Side-chain substitutions in a minibinder against a bacterial DUF6362 domain-containing protein

The binder covered a surface of the DUF6362 domain-containing protein made up of neighbouring helices and a long, proline-containing loop. The helices presented leucine and aromatic side chains among charged ones, while the loop offered exposed backbone as well as side chains. The binder was a minibinder of 74 residues in three helices.

Target sequence: MTQWTPSLVEERLAEAAFVLKRLPEPRRQGYFSVWPEVIHSFADKVGQEPKPMRVIPSPAAISRMEETLSWTVGLDPIDGKIVWLRAYGERWKAICWTVGLQRSAAHEHWLYALCMIAFRLNGRRLNRTLSKRKVIELAGASQR

Starting binder sequence: SLERVIRLVEILIKLLEMLGDHPQIARAAIYIAALLVFEQSKDPENKERFLELGNEIVKSKNAEEVQAVLDKIQ

The two are predicted to dock like this:
């Protein structure tokens, strides 16, 4: 029985953002083309290319990313934007400027969103009247 | 399956709407949609149709254009 925490949610969101960042450019296919390019790192041992290569994600990696993306569909737009900008590695100063919030407010939105996702994944329903601060306290995330 | 492709692209389109003009997210949506439409071209009966649709997706500039191509499939 796995219990989701805001930290685990944060890790999965960062994982999904990392996959999104490294997707190859789409390419046209001709009638005789078969499939998108696949890069085999072990086959290149002798060739020794240290540079990152574009890689077609595995079906499993796509499935994990799809699941993670779905977690954010129901969020308030501001919360979703903050969560994904952070997962993408944006600095708080830039996030605050983008969403028009002061740091403490943007941080509260972020923690709240992570906590709500974790509660939902754990199958817990919360009273709709709870404040963001109370939700964060219930998740044990007040110290973040 | 094609239905899964459509759902995943719709989620990516919603993400793009949340983040505005985020070029990396738009590229991801276009790439994933094209990849999965080209996957459907493995069926020889529909190969030409899905190659054509996939190449339309590759030309797309935004999520709305991708959705328009996907609507032709449904």
């Amino acid at each position: 029985m796995t219990q989701w925490t805001p930290s685990l949610v944060e890790e999965r969101l960062a994982e999904a953002a990392f996959v999104l960042k490294r997707l190859p450019e789409p390419r046209r296919q001709g009638y005789f083309s078969v499939w998108p390019e696949v890069i085999h790192s072990f086959a290149d041992k002798v060739g020794q290319e240290p540079k990152p290569m574009r890689v077609i994600p595995s079906p499993a990696a796509i499935s994990r990313m799809e699941e993670t993306l779905s977690w954010t569909v129901g969020l308030d737009p501001i919360d979703g934007k903050i969560v994904w900008l952070r997962a993408y590695g944006e600095r708080w100063k830039a996030i605050c400027w983008t969403v028009g919030l002061q740091r403490s407010a943007a941080h509260e939105h972020w923690l709240y969103a992570l906590c709500m996702i974790a509660f939902r994944l754990n199958g817990r329903r919360l009273n709709r009247t709870l404040s963001k601060r109370k939700v964060i306290e219930l998740a044990g995330a007040s110290q973040r | 399956s094609l239905e899964r492709v459509i759902r995943l692209v719709e989620i990516l389109i919603k993400l793009l709407e949340m983040l505005g003009d985020h070029p990396q997210i738009a590229r991801a949506a276009i790439y994933i949609a094209a990849l999965l439409v080209f996957e459907q071209s493995k069926d020889p009966e529909n190969k030409e149709r899905f190659l054509e649709l996939g190449n339309e997706i590759v030309k797309s500039k935004n999520a709305e254009e991708v959705q328009a191509v996907l609507d032709k499939i449904q």

All structures and binding effects described here were computed, and none was measured. Each candidate was made from the best design up to that point, called the reference, and compared with it. Substitutions were always in the binder, and residues belonging to the target are marked as such.

Candidate 1 combined Arg27Gln and Leu51Glu. Arg27, on helix 2, had formed a salt bridge with target Glu25 and hydrogen bonds to the backbone of target Lys21 and Leu23. Leu51, on helix 3, had grazed target Gln29. Predicted binding was judged about equivalent, and the reference stayed. Neither new side chain held a contact, which suggested that the polar network around Arg27 contributed little overall.

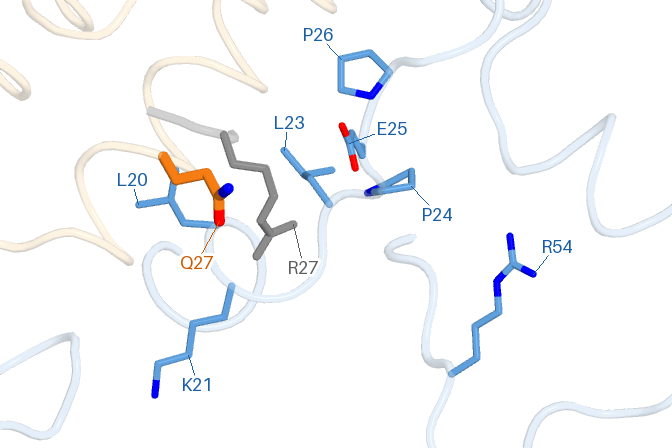
Arg27Gln, with the old side chain in gray, the new one in orange and target residues, including Lys21, Leu23 and Glu25, in blue. Only one of the repeated predictions is pictured each time, with dashes for its possible hydrogen bonds; the description keeps to bonds found in a majority of the models.

Candidate 2 introduced Leu35Trp on helix 2, where the leucine had made no lasting contact. It conferred no appreciable change in predicted binding and was not kept. The new ring lay against the target's own Trp35, but the binder shifted, losing the packing of Leu8 and Leu12 and the Arg27 salt bridge. Gains and losses may have cancelled.

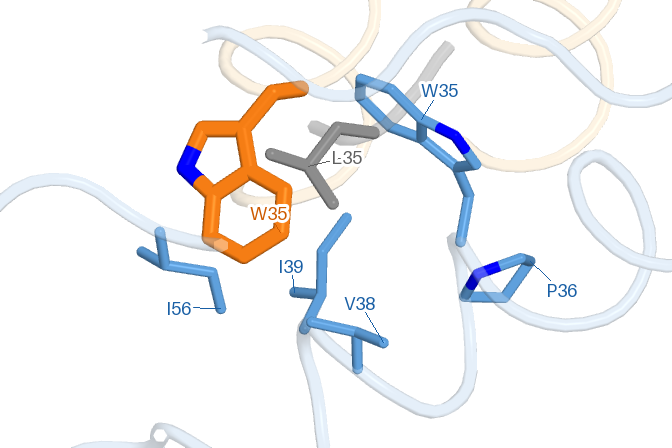
Leu35Trp beside target Trp35, Pro36 and Ile39.

Candidate 3 carried Lys42Met, at a helix 2 position that had not engaged the target. Here predicted binding held roughly steady, and the reference was unchanged. Methionine found no partner either. The binder moved, bringing Leu35 against target Trp35 and letting binder Tyr31 hydrogen-bond to the backbone of target Pro24, apparently with little benefit.

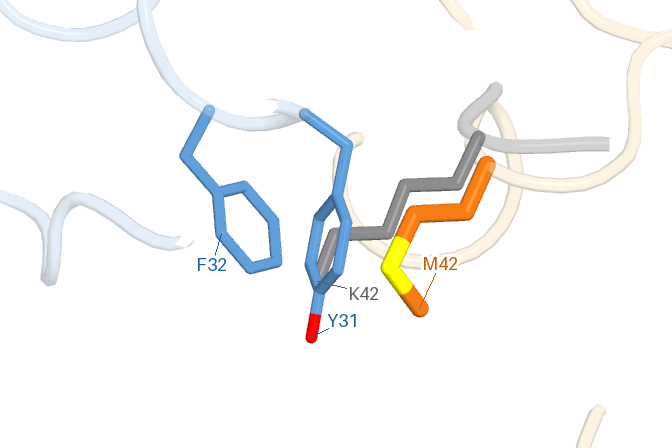
Lys42Met near target Tyr31 and Phe32, with the old binder laid onto the new pose.

Candidate 4 joined Ile25Asn, Glu48Asp and Asn55Asp. Ile25, on helix 2, had rested on target Tyr88. On helix 3, Glu48 had no stable partner, while Asn55 had touched target Arg28 and hydrogen-bonded to the backbone of target Gln29. In the model, this binder appeared worse at binding and was dropped. It could not be placed reliably, so its contacts were unknown. Loss of hydrophobic cover over target Tyr88 was one possible cause.

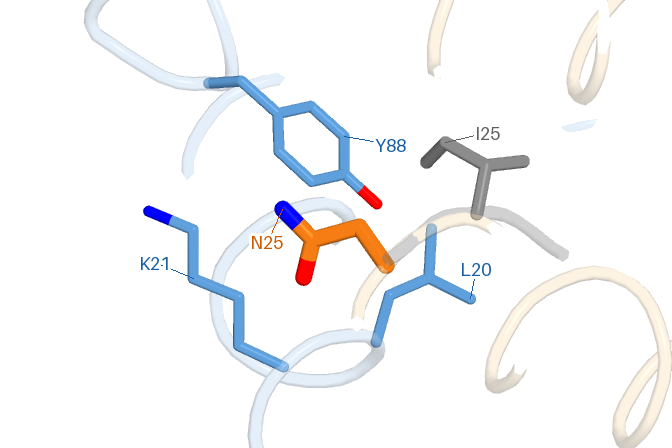
Ile25Asn with target Leu20, Lys21 and Tyr88.

Candidate 5 paired Ile11Lys with Asn55Thr. Ile11, on helix 1, had lain against target Leu69, Ser70 and Val73, and Asn55 against target Arg28 and Gln29. The computed comparison came out worse, so the reference stood. The bound arrangement was again too uncertain to interpret. Both this candidate and the previous one replaced Asn55, hinting that its hydrogen bond mattered in the starting pose, although neither isolated it.

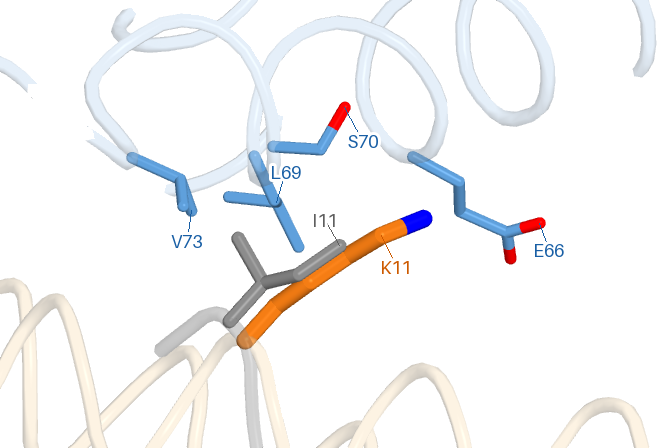
Ile11Lys with target Glu66, Leu69, Ser70 and Val73.

Candidate 6 combined Leu19Val on helix 1 and Tyr31Asn on helix 2. Leu19 had contacted target Lys81, Trp84 and Leu85, and binder Tyr31 had covered target Leu23, Pro24 and Pro26. Predicted binding was judged far better, and this became the reference. Val19 retained target Lys81 and Trp84, while Asn31 met target Glu25 and Pro26. The binder resettled, with His22 reaching target Glu90 and Leu35 reaching target Trp35, and the Arg27 salt bridge was among the contacts lost. Smaller side chains may have allowed a better fit, but their separate contributions were unknown.

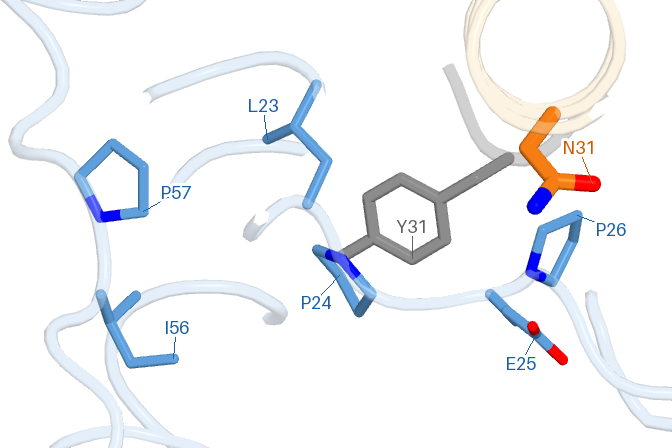
Tyr31Asn beside target Leu23, Pro24, Glu25 and Pro26.

Candidate 7 introduced Gln24Val on helix 2, where the glutamine had only brushed target Tyr88. Against the reference, it conferred greatly diminished predicted binding and was discarded. Valine did pack against target Tyr88, and the pose shifted. The contacts did not explain the loss, though a beta-branched residue may have disturbed the start of the helix.

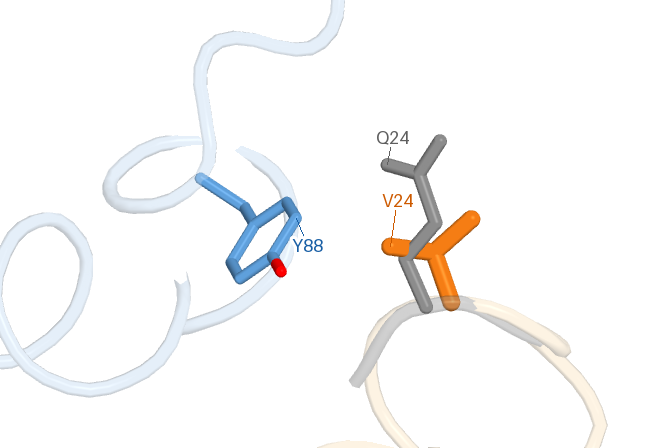
Gln24Val next to target Tyr88.

Candidate 8 carried Arg4Gly on helix 1. The arginine had formed a salt bridge with target Glu66. Here the substitution lowered predicted binding sharply, and Arg4 was retained. Glycine made no lasting contact. The missing charge pair was the likely cause, perhaps compounded by glycine's tendency to loosen a helix.

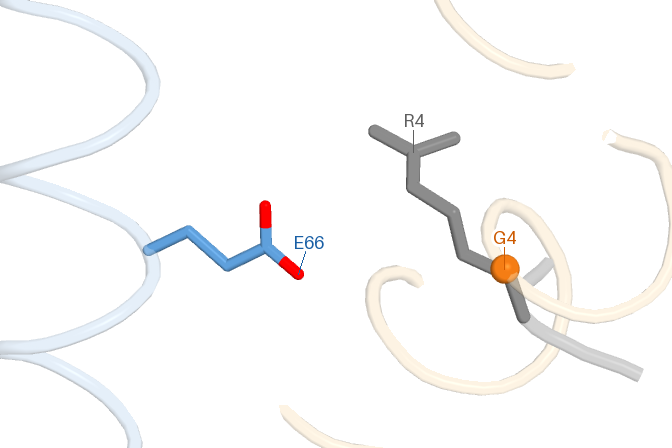
Arg4Gly next to target Glu66.

Candidate 9 paired Met18Leu with Asn55Tyr. Met18, on helix 1, had touched target Thr72 and Gly80, while Asn55 by now only skimmed target Tyr31. In the model, the pair left the binder far worse at binding and was rejected. Leu18 met target Pro77 and Gly80, Tyr55 leaned on target Tyr31, and Val19 lost target Trp84. Either the branched leucine or the bulky tyrosine could have upset the fit.

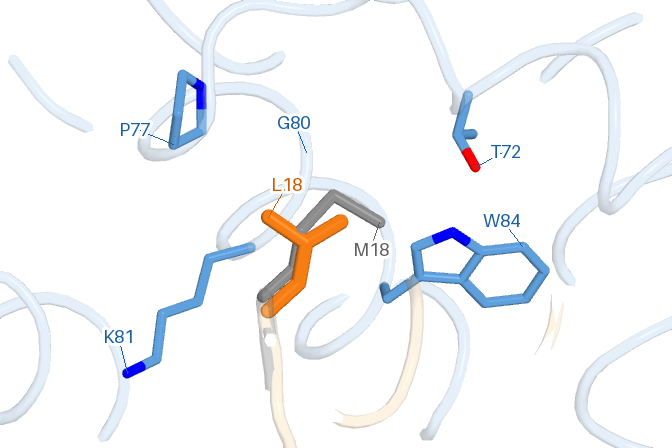
Met18Leu among target Thr72, Pro77, Gly80, Lys81 and Trp84.

Candidate 10 introduced Ala28Asp on helix 2, where alanine had sat against target Leu20. Computed binding came out better, and the candidate became the reference. Asp28 kept that contact and also packed against and hydrogen-bonded to target Tyr88, which Gln24 rejoined as the pose adjusted. A carboxylate can accept a hydrogen bond from a tyrosine hydroxyl, which probably explained why a charge suited this partly hydrophobic spot.

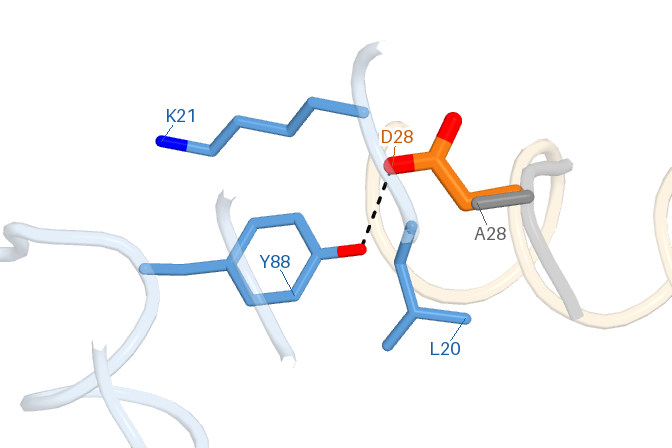
Ala28Asp with target Leu20, Lys21 and Tyr88.

Candidate 11 joined Ile11Lys, Ile32Phe and Lys47Ser. Ile11 had contacted target Leu69, Ser70 and Val73, and Ile32, on helix 2, target Leu20 and Leu23. Lys47, on helix 3, had no regular partner. Predicted binding was judged better, and all three were carried forward. Binder Phe32 extended the isoleucine's contacts to target Met65 and Glu66, Lys11 gave up target Val73, and Ser47 stayed unengaged. The ring's longer reach was a plausible reason, though it was not tested alone.

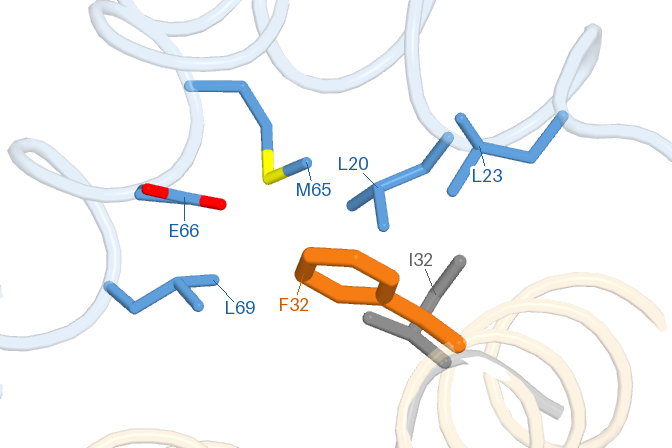
Ile32Phe among target Leu20, Leu23, Met65, Glu66 and Leu69.

Candidate 12 carried Lys42Arg, replacing a lysine that still had no persistent contact. It conferred much weaker predicted binding than the reference and was set aside. Arginine also stayed unengaged, but the binder shifted: Lys11 lost target Leu69, Met18 lost target Lys81, and Val19 lost target Trp84. Looser packing along helix 1 may have been responsible, although why so conservative a change would cause it was unclear.

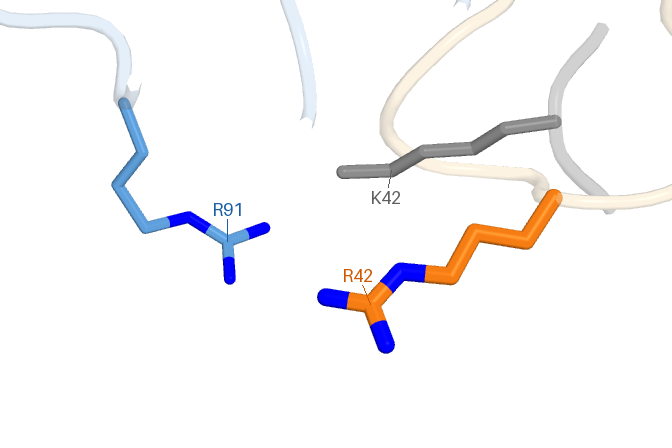
Lys42Arg and target Arg91, with the old binder laid onto the new pose.

Candidate 13 combined Leu8Ile, Phe32Tyr and Leu51Gln. Leu8, on helix 1, had touched target Glu66, and Leu51 target Gly30 and Tyr31. Binder Phe32 had spanned target Leu20, Leu23, Met65 and Glu66. Here predicted binding stayed about level, and the reference remained. Ile8 preserved its contact, whereas Gln51 let go of the loop. Tyr32 gained a hydrogen bond to target Glu66 but lost target Leu20, possibly an even trade.

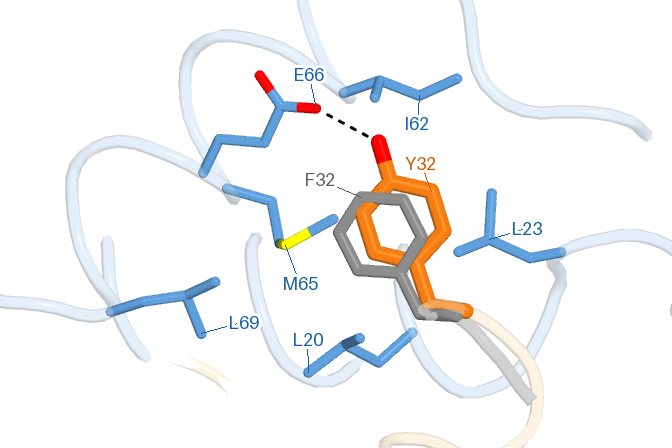
Phe32Tyr among target Leu20, Leu23, Met65 and Glu66.

Candidate 14 paired Val19Trp with Phe38Glu. Val19 had contacted target Lys81 and Trp84, and Phe38, on helix 2, target Pro26 and Trp35. The modelled binder appeared worse at binding and was not adopted. Trp19 added target Leu85 and Thr98. Glu38 kept target Pro26 and hydrogen-bonded to the backbone of target Arg27, but both it and Leu35 were out of contact with target Trp35. Uncovering that ring may have cost more than the new contacts returned, or the bulk at position 19 may have interfered.

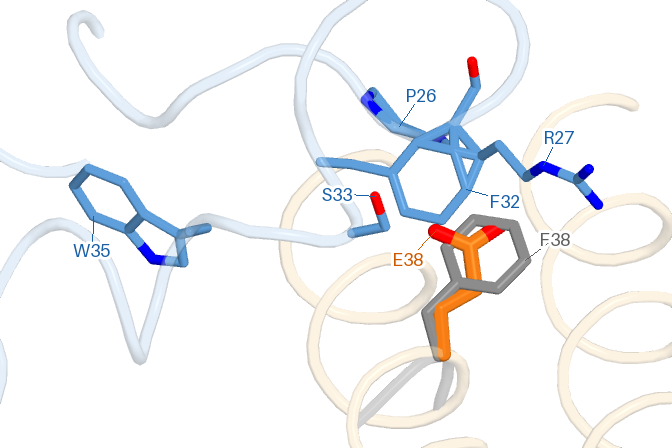
Phe38Glu beside target Pro26, Arg27 and Trp35.

Candidate 15 joined Met18Gln, Phe32Tyr and Ser41Ala. Met18 had touched target Thr72, Gly80 and Lys81, and binder Phe32 had bridged target Leu20, Leu23, Met65 and Glu66. Ser41, on helix 2, had grazed target Phe32 and Ser33. The computed comparison was roughly a tie, leaving the reference in place. Gln18 hydrogen-bonded to target Thr72 and Tyr32 to target Glu66, while Ala41 held no contact. The new polar bonds seemed only to offset the packing that was lost.

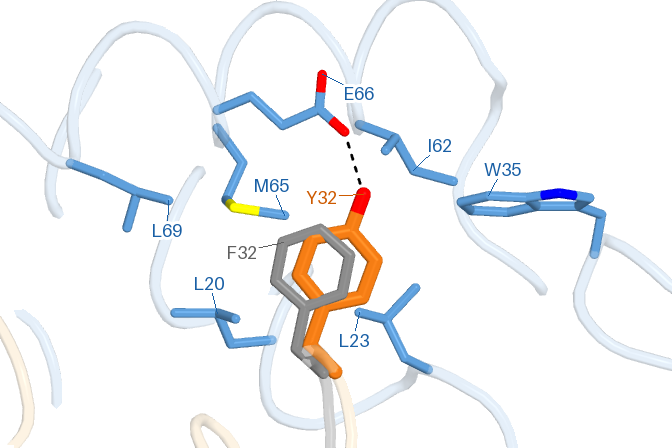
Phe32Tyr with target Leu20, Leu23, Trp35, Met65 and Glu66.

Candidate 16 carried just Met18Gln and Phe32Tyr, starting from the same methionine and phenylalanine contacts. Its predicted binding was judged about equivalent, and it was not kept. The hydrogen bonds to target Thr72 and Glu66 reappeared, and the matching outcome implied that Ser41Ala had mattered little. Polar groups must shed water to pair at an interface, which may explain the lack of a net gain.

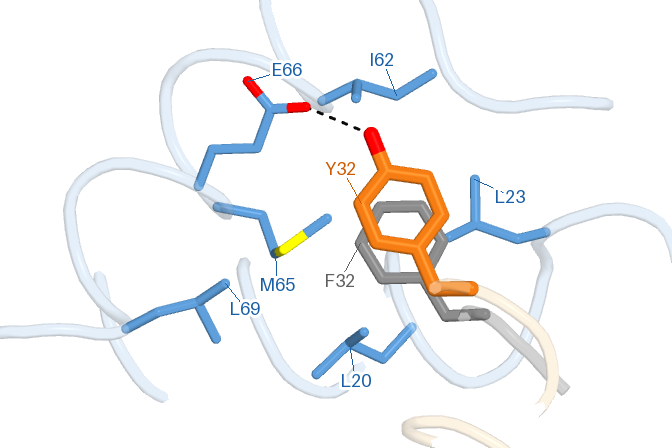
Phe32Tyr near target Leu23, Ile62, Met65 and Glu66.

Candidate 17 paired Lys11Ile with Ser47Pro. Lys11 had lain along target Leu69 and Ser70, and Ser47 had no fixed partner. The pair conferred essentially no change in predicted binding, so the reference held. Ile11 regained target Val73, Pro47 stayed unengaged, and contacts around Met18 and Val19 were rearranged. Lysine at position 11 therefore seemed unnecessary for the gain in candidate 11.

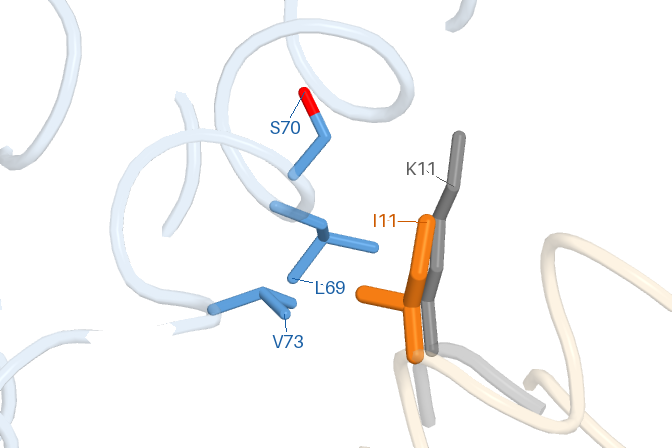
Lys11Ile beside target Leu69, Ser70 and Val73.

Candidate 18 combined Phe32Ile, Phe38Asp and Lys42Ile. Binder Phe32 had contacted target Leu20, Leu23, Met65 and Glu66, and Phe38 target Pro26 and Trp35, while Lys42 had been free. Here the substitutions lowered predicted binding and were dropped. Ile32 picked up target Trp35 but lost target Met65 and Glu66, and Asp38 and Ile42 made only glancing contacts. Removal of the aromatic rings was the likely cause, though no single substitution could be blamed.

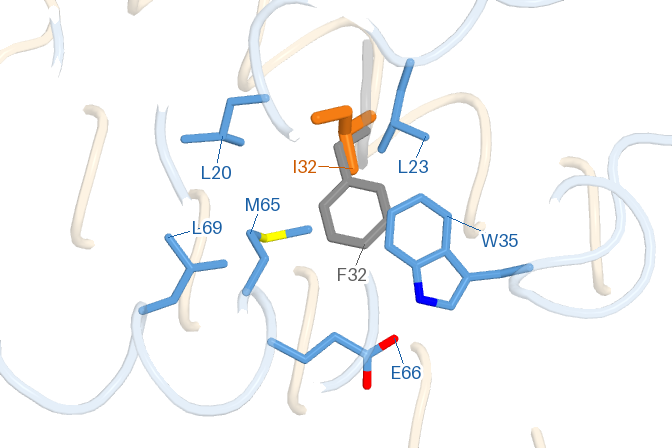
Phe32Ile among target Leu20, Leu23, Trp35, Met65 and Glu66.

The best design overall was candidate 11, which carried Ile11Lys, Leu19Val, Ala28Asp, Tyr31Asn, Ile32Phe and Lys47Ser. It was predicted to bind far better than the starting design, and its interface was modelled with confidence.

Final binder sequence: SLERVIRLVEKLIKLLEMVGDHPQIARDAINFAALLVFEQSKDPENSERFLELGNEIVKSKNAEEVQAVLDKIQ

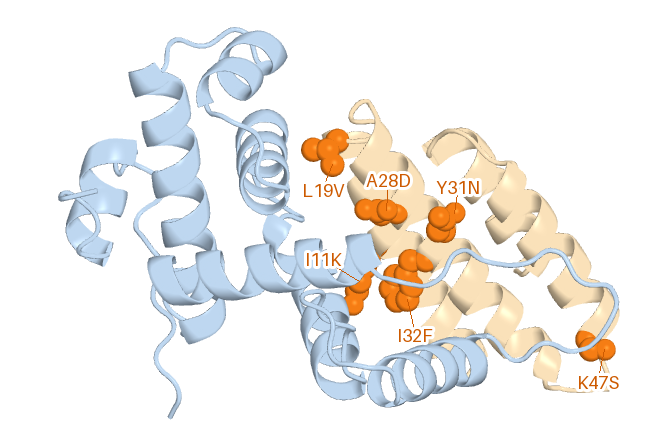
The whole final complex, with the target in pale blue, the binder in pale orange and the side chains that differ from the start as orange spheres.

For this target, the predictions favored a hydrophobic face on helix 2 supported by well-placed polar groups. Binder position 32 suited an aromatic ring, phenylalanine or tyrosine, reaching from target Leu23 to Met65 and Glu66, while Leu35 and Phe38 covered target Pro26 and Trp35. Single substitutions gave the clearest support to arginine at position 4 opposite target Glu66, aspartate at 28 opposite target Tyr88, and glutamine over valine at 24. The smaller Val19 and Asn31 were favored as a pair, with Leu15, Met18 and Val19 resting on the target helix bearing Gly80, Lys81 and Trp84. In the final setting, position 11 accepted lysine or isoleucine, and position 18 methionine or glutamine.

The predictions disfavored glycine at position 4, valine at 24 and arginine at 42, as well as Leu18 together with Tyr55. Every candidate that put an acid at 38 or replaced Asn55 was also predicted to bind worse, though always alongside other substitutions. Extra hydrogen bonds brought no predicted benefit when they came at the expense of packing, whereas the favored Asp28 added one while keeping the contact already there.